Fitting a minibinder to a bacterial YdhG-like protein

How can a small helical protein cover aromatic and methionine side chains while also accommodating the charged groups and exposed backbone around them? That is the problem posed by this site on a bacterial YdhG-like domain-containing protein. All structures and binding effects here are model predictions, and experiments might show something different.

The target: MEYNASSPEDYISQLPEERRPIIEKLRAVIKENLPDGFAEAAGYGIEYMVPHELYPPGYHVTPEQPLPFMSIASQKNHIALYHMGIYMKPELLSWFRGEYPMHMKTKLDMGKSCIRFRPSGAIPYELLGELSSKLTAAEYIQLYEREIAQMKNR

The starting 91-residue minibinder: MVLEDAIELLKEEKKKLSKEDAKYVQNFIDFLEEKIKEGLSDADVIKEVTKELKEIAKKNPKSADDILNVFEENEFLMLYFRPVVEAVRDQ

Co-folded model of the target and the binder:
């Protein structure tokens, strides 16, 4: 896999002028709320992962990569937040879906691990920061391993 | 291993699609089965898939979008293809 940016600052500097404040603010609220143990890097966005120090197996698809947890990206049509754990814990998904309309008038646009926002619209920074606090690295590792085991048992 | 599981999930998701969209997903499944026969590692599969979907996106954006949407609607497919989705949608 080839990374597009060498650091979060490099990633942000490559963005269109209007997208930079959005990604900067998302990065800031994630930094403020993300539990200890996760690391930050850049590539096709700003990426948050469980380092090999804490989870030596790494990502099951490409073990040389640390286990991915979250990322934020400015995409052609969206500002996207990827959260790999939200569908792994039903209580977290229910909480997020319940909270969303308290912060936003728009319909929630999400896939199983991808939450999408229009770049010209409102973005619920406080809610997304709170989402970032909801799983510790240890909890996420447990959820991830359970999901992989379920996949093998299908 | 993991690629074989991803293919089975793609076959299940294909059943939920229109006849036209199922063709796009089936063509992609055929591509992946070809990569299994080549004996590629999962990492090399991700590189090849990223390249292929970028080419599909140039020629038939709807086809690429449909395949990416299938990935995004299944948590295990996202666990496998996340690097592909991020690389191709950034285009």
């Amino acid at each position: 896999m080839e990374y597009n940016a060498s650091s979060p600052e490099d990633y942000i500097s490559q963005l269109p002028e209007e997208r930079r404040p959005i990604i900067e603010k998302l990065r800031a609220v994630i930094k403020e709320n993300l539990p200890d143990g996760f690391a930050e890097a850049a590539g096709y966005g700003i990426e948050y992962m469980v380092p090999h120090e804490l989870y030596p197996p790494g990502y099951h698809v490409t073990p040389e990569q640390p286990l991915p947890f979250m990322s934020i990206a400015s995409q052609k049509n969206h500002i996207a937040l990827y959260h790999m754990g939200i569908y792994m814990k039903p209580e977290l998904l229910s909480w997020f879906r319940g909270e969303y309309p308290m912060h936003m008038k728009t319909k929630l646009d999400m896939g199983k691990s991808c939450i999408r926002f229009r770049p010209s619209g409102a973005i619920p920074y406080e809610l997304l920061g709170e989402l970032s606090s909801k799983l510790t690295a240890a909890e996420y590792i447990q959820l991830y391993e359970r999901e992989i085991a379920q996949m093998k048992n299908r | 291993m993991v690629l074989e599981d991803a293919i089975e999930l793609l076959k299940e998701e294909k059943k939920k699609l229109s006849k036209e969209d199922a063709k796009y997903v089936q063509n992609f499944i055929d591509f992946l089965e070809e990569k299994i026969k080549e004996g590629l590692s999962d990492a090399d599969v991700i590189k090849e898939v990223t390249k292929e979907l970028k080419e599909i996106a140039k020629k038939n954006p709807k086809s690429a979008d449909d395949i990416l949407n299938v990935f995004e609607e299944n948590e295990f497919l996202m666990l496998y293809f996340r690097p592909v989705v991020e690389a191709v949608r950034d285009q």

The binder meets the target mainly through helix 5, with further contacts from helices 1, 3 and 4. Each trial mutates the working design, meaning the best binder so far, and is judged against it. Mutations carry forward only where stated.

1. In helix 5, V85 rests on target Y82, while D90 grazes target Y44 and S74. Would you expect V85M with D90K to loosen the binder's hold? Yes, the predicted hold is far looser. The variant has no reliably placed complex, so its contacts offer no explanation, and neither the longer side chain nor the charge reversal can be singled out.

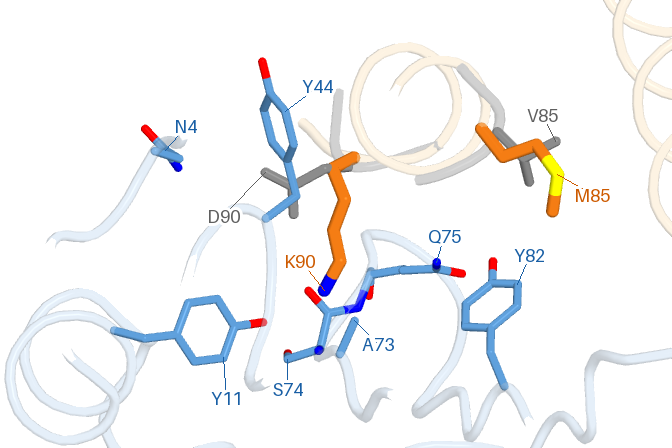
V85M and D90K overlaid on the earlier design's pose near target Y44, S74 and Y82, with old side chains gray, new ones orange and target residues blue. Throughout, dashed lines are the polar contacts of just the one model drawn; only those that persist from model to model count as bonds in the text.

2. D42 in helix 3 touches target V61. L79 in helix 5 nestles among target M84, M88 and Y144, its backbone hydrogen-bonded to target Y59. Is there any binding benefit from D42P with L79F? None: the pair is a predicted liability. The binder's placement becomes uncertain. Phenylalanine may crowd the leucine's niche, or proline may disturb helix 3.

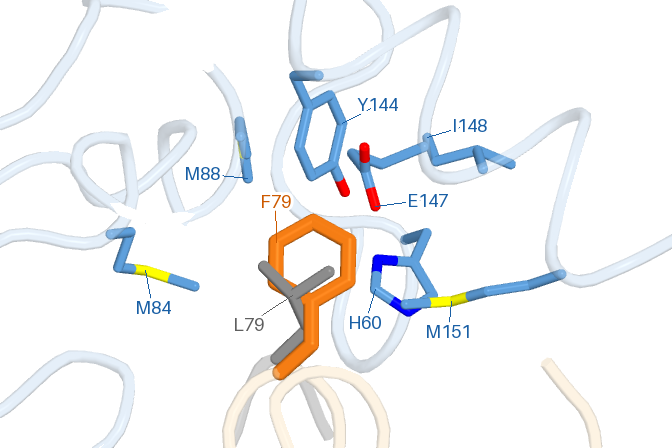
L79F among target M84, M88 and Y144.

3. L79N alone replaces that same leucine in the target's hydrophobic patch. Is binding enhanced in this variant? No, predicted binding is diminished, again with no dependable pose. Asparagine is close to leucine in size but polar, which suggests that this position needs a nonpolar surface.

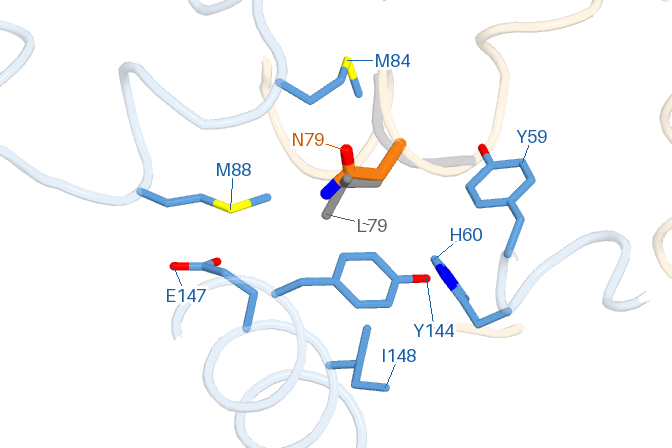
L79N beside target Y59, M84, M88 and Y144.

4. F76 in helix 5 lies against target E147, M151 and R154, and D90 skims target Y44 and S74. Does F76G with D90S make a better binder? Yes, a far better one by prediction, and both mutations enter the working design. G76 hardly reaches target M151, while S90 settles against target Y44. Binder K54 gains a salt bridge to target E2, and binder E75 meets target Y87. Shedding a bulky ring, a charge or both may let the helix seat more closely.

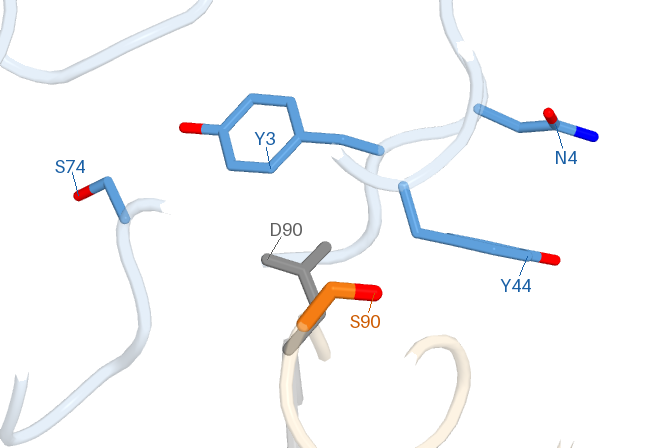
D90S near target Y44 and S74.

5. In helix 5, E75 touches target Y87 near the similarly charged target E147, and P83 leans on target Y59. Would you expect E75P with P83S to loosen the hold? Yes, the modelled hold loosens. P75 makes only glancing contacts, S83 has no lasting partner, and binder R82 loses its hydrogen bond to the backbone of target M70. Lost packing on the two tyrosines probably outweighs any relief of repulsion.

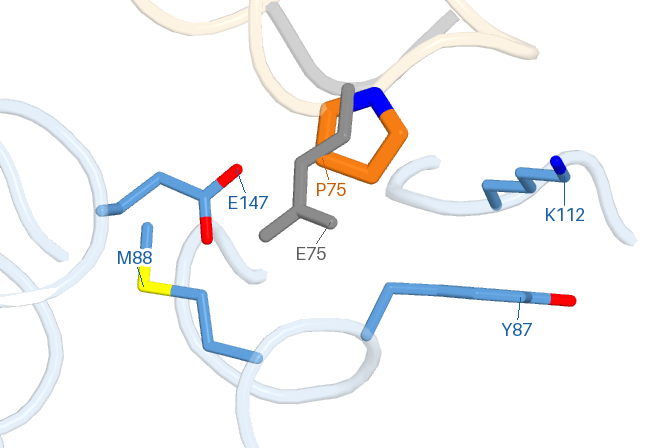
E75P beside target Y87, K112 and E147.

6. Late in helix 5, A87 contacts target Y44 and R89 lies along target Q75. Is there any binding benefit from A87S with R89M? None, and the computed penalty is large. Both new residues keep those partners, but binder K54 loses its salt bridge to target E2, and binder Y80 its backbone hydrogen bond to target Y59. Either mutation might shift the binder enough to disturb these distant contacts.

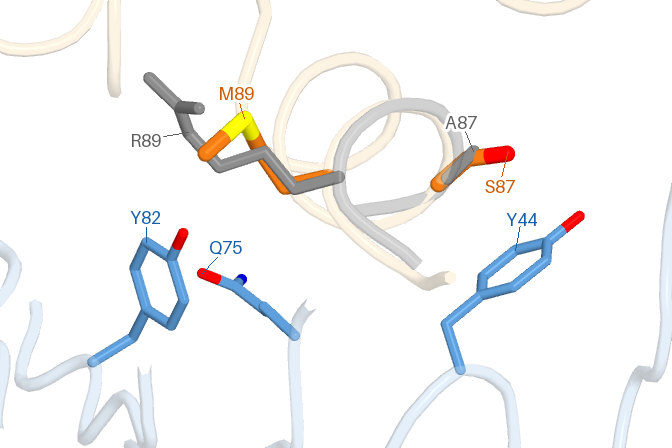
A87S and R89M with target Y44, Q75 and Y82.

7. A43 in helix 3 now only brushes target V61 and T62, while E73 in helix 4 skirts target M110, G111, K112 and R116. Is binding enhanced by A43S with E73Y? No, it is predicted to be greatly diminished. S43 remains peripheral, Y73 presses against target M110 and G111, and binder Y80 loses its backbone bond to target Y59. The new ring's contacts may come at the expense of the fit elsewhere, though the serine could also contribute.

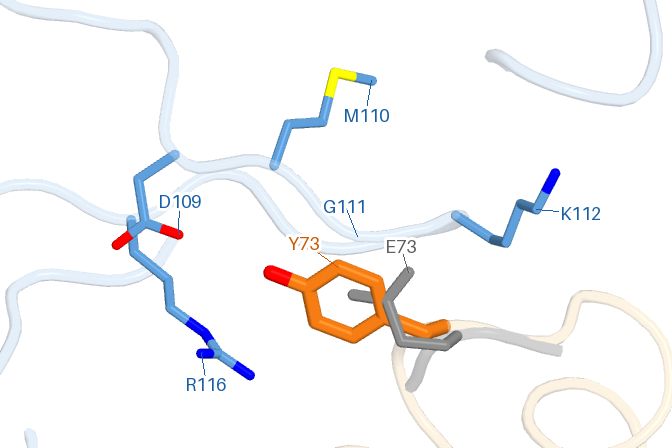
E73Y alongside target M110, G111 and K112.

8. S90 sits against target Y44 at the end of helix 5. Does S90N make a better binder? No, predicted binding is about the same, so serine stays. N90 keeps the packing and adds hydrogen bonds to target Q75 and the backbone of target Y44. These may merely replace bonds that the same groups would otherwise make with water.

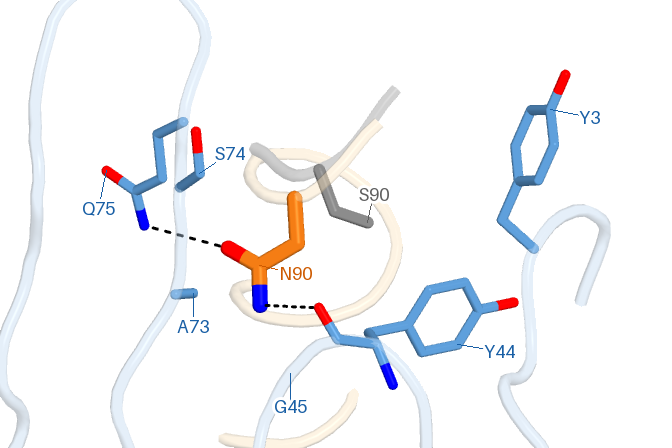
S90N near target Y44, S74 and Q75.

9. K54 in helix 3 pairs with target E2, and V85 rests on target Y82. Would you expect K54I with V85M to loosen the hold? Yes, it loosens in the prediction. I54 finds no stable contact, M85 only grazes target Y82 and S113, and binder E72 loses its backbone bond to target K112. The missing salt bridge and poorer packing are both plausible causes. V85M has now appeared in two setbacks, each time with another mutation.

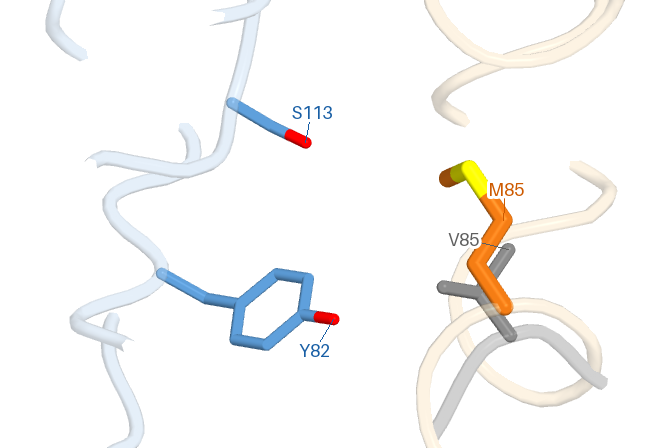
V85M beside target Y82 and S113.

10. R89 runs along target Q75. Is there any binding benefit from R89Q alone? None: it is a predicted liability. Q89 still touches target Q75, while binder E72 loses contact with target C114. Arginine's reach or charge may matter, but the local contacts do not show how.

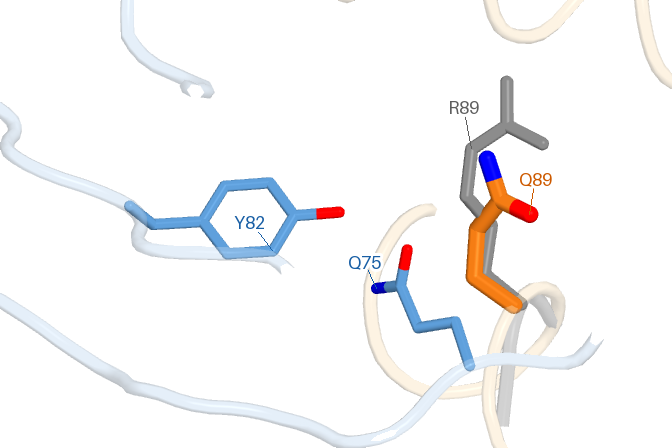
R89Q with target Q75 and Y82.

11. Y80 in helix 5 lies on target V61 and makes a backbone hydrogen bond to target Y59. Is binding enhanced by Y80S? Yes, predicted binding is enhanced, and S80 joins the working design. It keeps the backbone bond and adds a hydrogen bond to target H60, while binder R82 gains one to the backbone of target F69. A small polar side chain seems to suit this target loop better than a large ring.

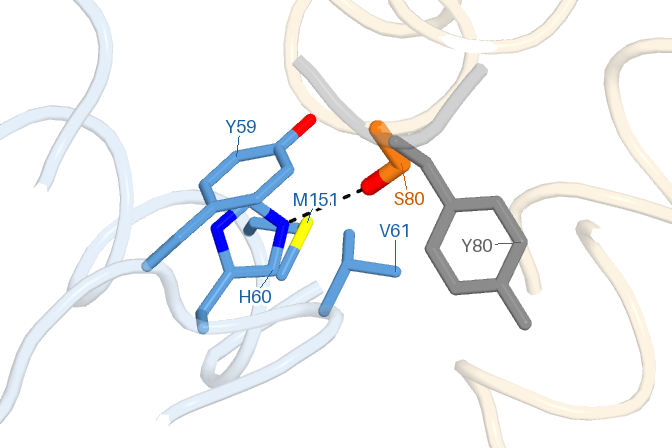
Y80S near target Y59, H60 and V61.

12. E73 remains at the fringe of the target loop around G111, and S80 bonds to target Y59 and H60. Does E73Y with S80I make a better binder? No, a far worse one by prediction. Y73 touches target G111 and hydrogen-bonds to target R116. I80 keeps the backbone bond and meets target V61 and M151, but gives up target H60. This fits a preference for serine at position 80, although E73Y may share the blame.

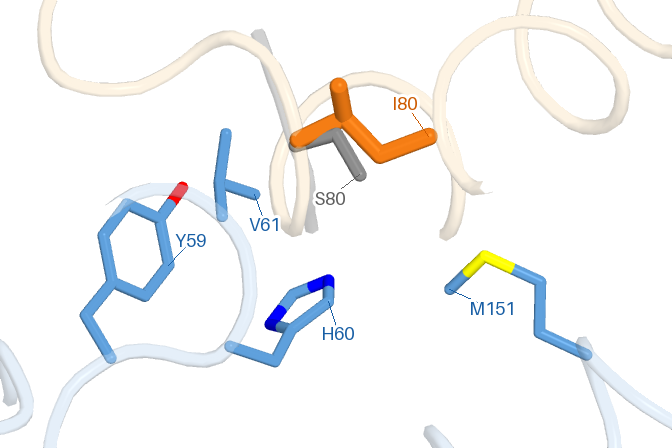
S80I near target Y59, H60, V61 and M151.

13. E75 contacts target Y87 and K112 close to the negative target E147, while E73 has little purchase on the target. Would you expect E73Y with E75L to loosen the hold? No, the modelled hold is essentially unchanged, and neither mutation is kept. Y73 meets target G111, and L75 rests on target Y87 without the charge conflict. Both mutations could be neutral, or a gain from one could cancel a loss from the other.

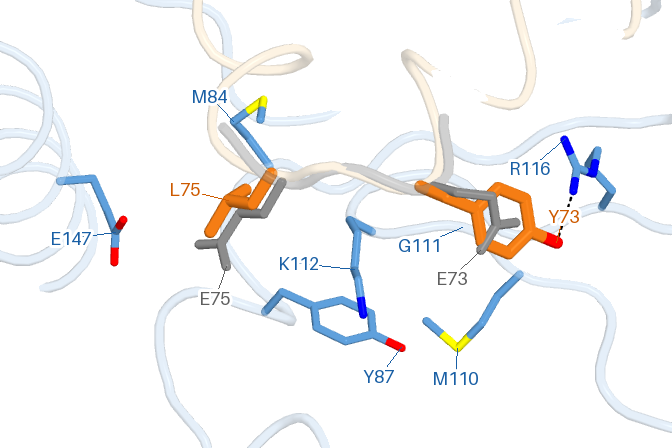
E73Y and E75L with target Y87, G111, K112 and E147.

14. M78 in helix 5 fits against target Y82 and S113, and R89 against target Q75. Is there any binding benefit from M78Y with R89H? None: they are a large predicted liability. Both keep their partners, but binder I46 leaves target V61, and binder R82 loses its bonds to the backbone of target F69 and M70. Rigid rings may adapt less readily than the flexible chains they replace.

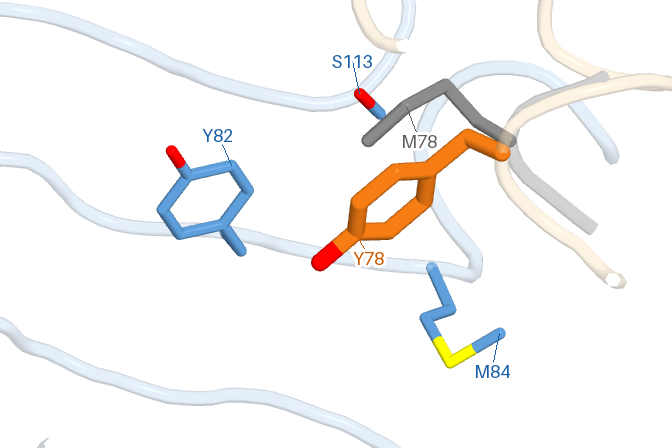
M78Y beside target Y82, M84 and S113.

15. A43 scarcely reaches target V61 and T62, and E73 is equally marginal near target M110 and G111. Is binding enhanced by A43V with E73Y? No, computed binding is sharply diminished. V43 contacts target T62 and Y73 contacts target M110 and G111, but binder M78 parts from target S113 and binder R82 from target Y82. Extra bulk at the edges may displace the central helix.

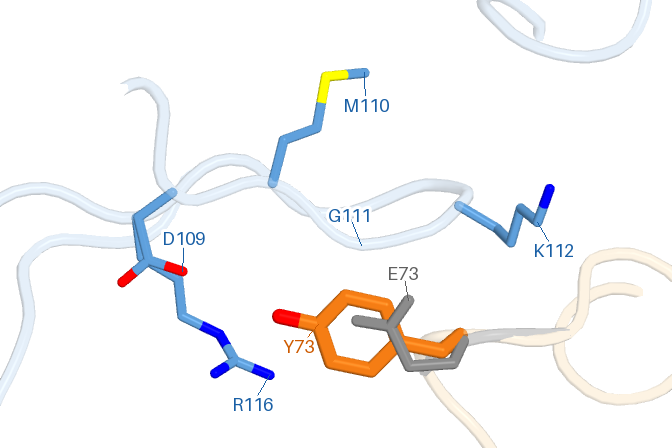
E73Y near target M110, G111 and R116.

16. E75 touches target Y87 and K112 near target E147. E86, also in helix 5, contacts target Y82 and hydrogen-bonds to target S71, but lies near target E47. Does E75L with E86I make a better binder? Yes, it is predicted to, and both enter the working design. L75 lies against target Y87 and E147, while I86 keeps target Y82 and gives up the hydrogen bond. Binder R82 gains a salt bridge to target E47. Removing two acids from beside target acids probably helps, though their separate shares are unknown.

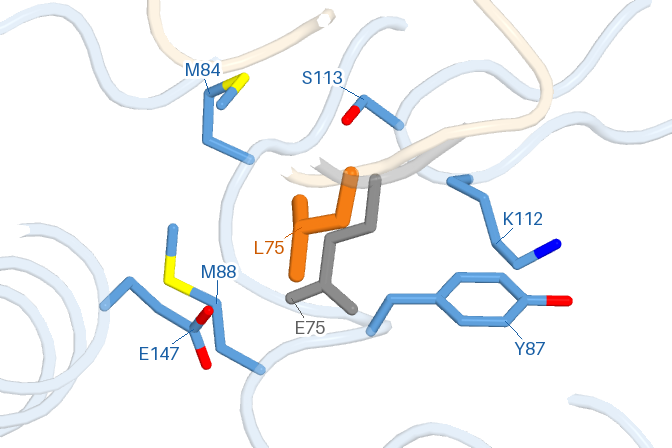
E75L among target Y87, K112 and E147.

17. K54 now bonds to target E2 and Y44, and S80 to target H60. Would you expect K54A with S80P to loosen the hold? Yes, the predicted hold loosens greatly. A54 has no steady partner, and P80 makes a backbone bond to target Y59 and touches target V61, but loses target H60. Binder D5 also loses its salt bridge to target R154. The missing polar links are a likely cause, and proline may strain the helix too.

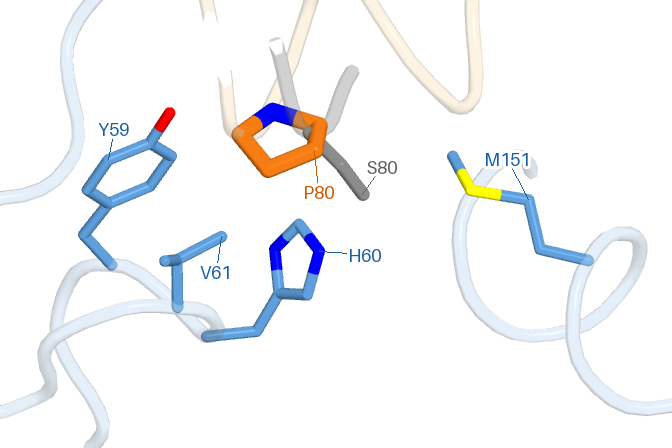
S80P near target Y59, H60 and V61.

The best design overall comes from trial 16. It carries E75L, F76G, Y80S, E86I and D90S, has a confidently modelled interface, and is predicted to bind far better than the start.

Its sequence: MVLEDAIELLKEEKKKLSKEDAKYVQNFIDFLEEKIKEGLSDADVIKEVTKELKEIAKKNPKSADDILNVFEENLGLMLSFRPVVIAVRSQ

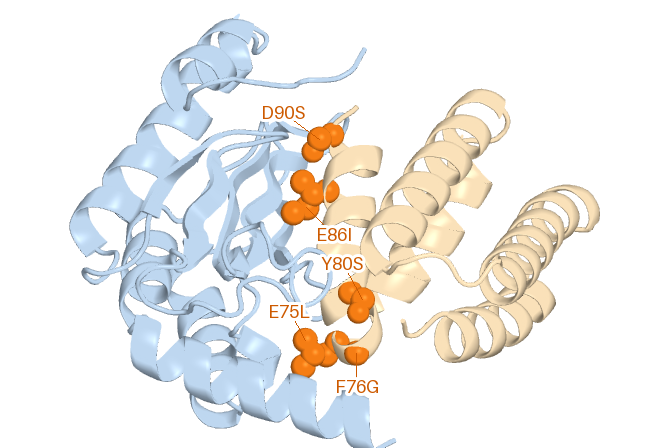
The whole final complex, with the target pale blue, the binder pale orange and side chains that differ from the start as orange spheres.

What does this target want from a binder? The predictions favor an interface carried by helix 5, with nonpolar side chains on the target's tyrosines: L75 on target Y87, L79 on target Y144, P83 on target Y59, A87 on target Y44, and M78, V85 and I86 on target Y82. They favor small residues alongside these: glycine at 76, and serines at 80 and 90 that hydrogen-bond to target H60 and Y44. In the best model, binder K54 and R82 pair with target E2 and E47, while binder D5, E72 and E73 pair with target R154, R116 and K112.

Single mutations support leucine at 79, serine at 80 and arginine at 89, and suggest that 90 also accepts asparagine. The other preferences rest on paired mutations or modelled contacts alone. The predictions argue against a polar residue at 79 and, less directly, against acids at 75 and 86, loss of the lysine at 54, and extra bulk at 43, 73, 78 or 85, even where it adds contacts.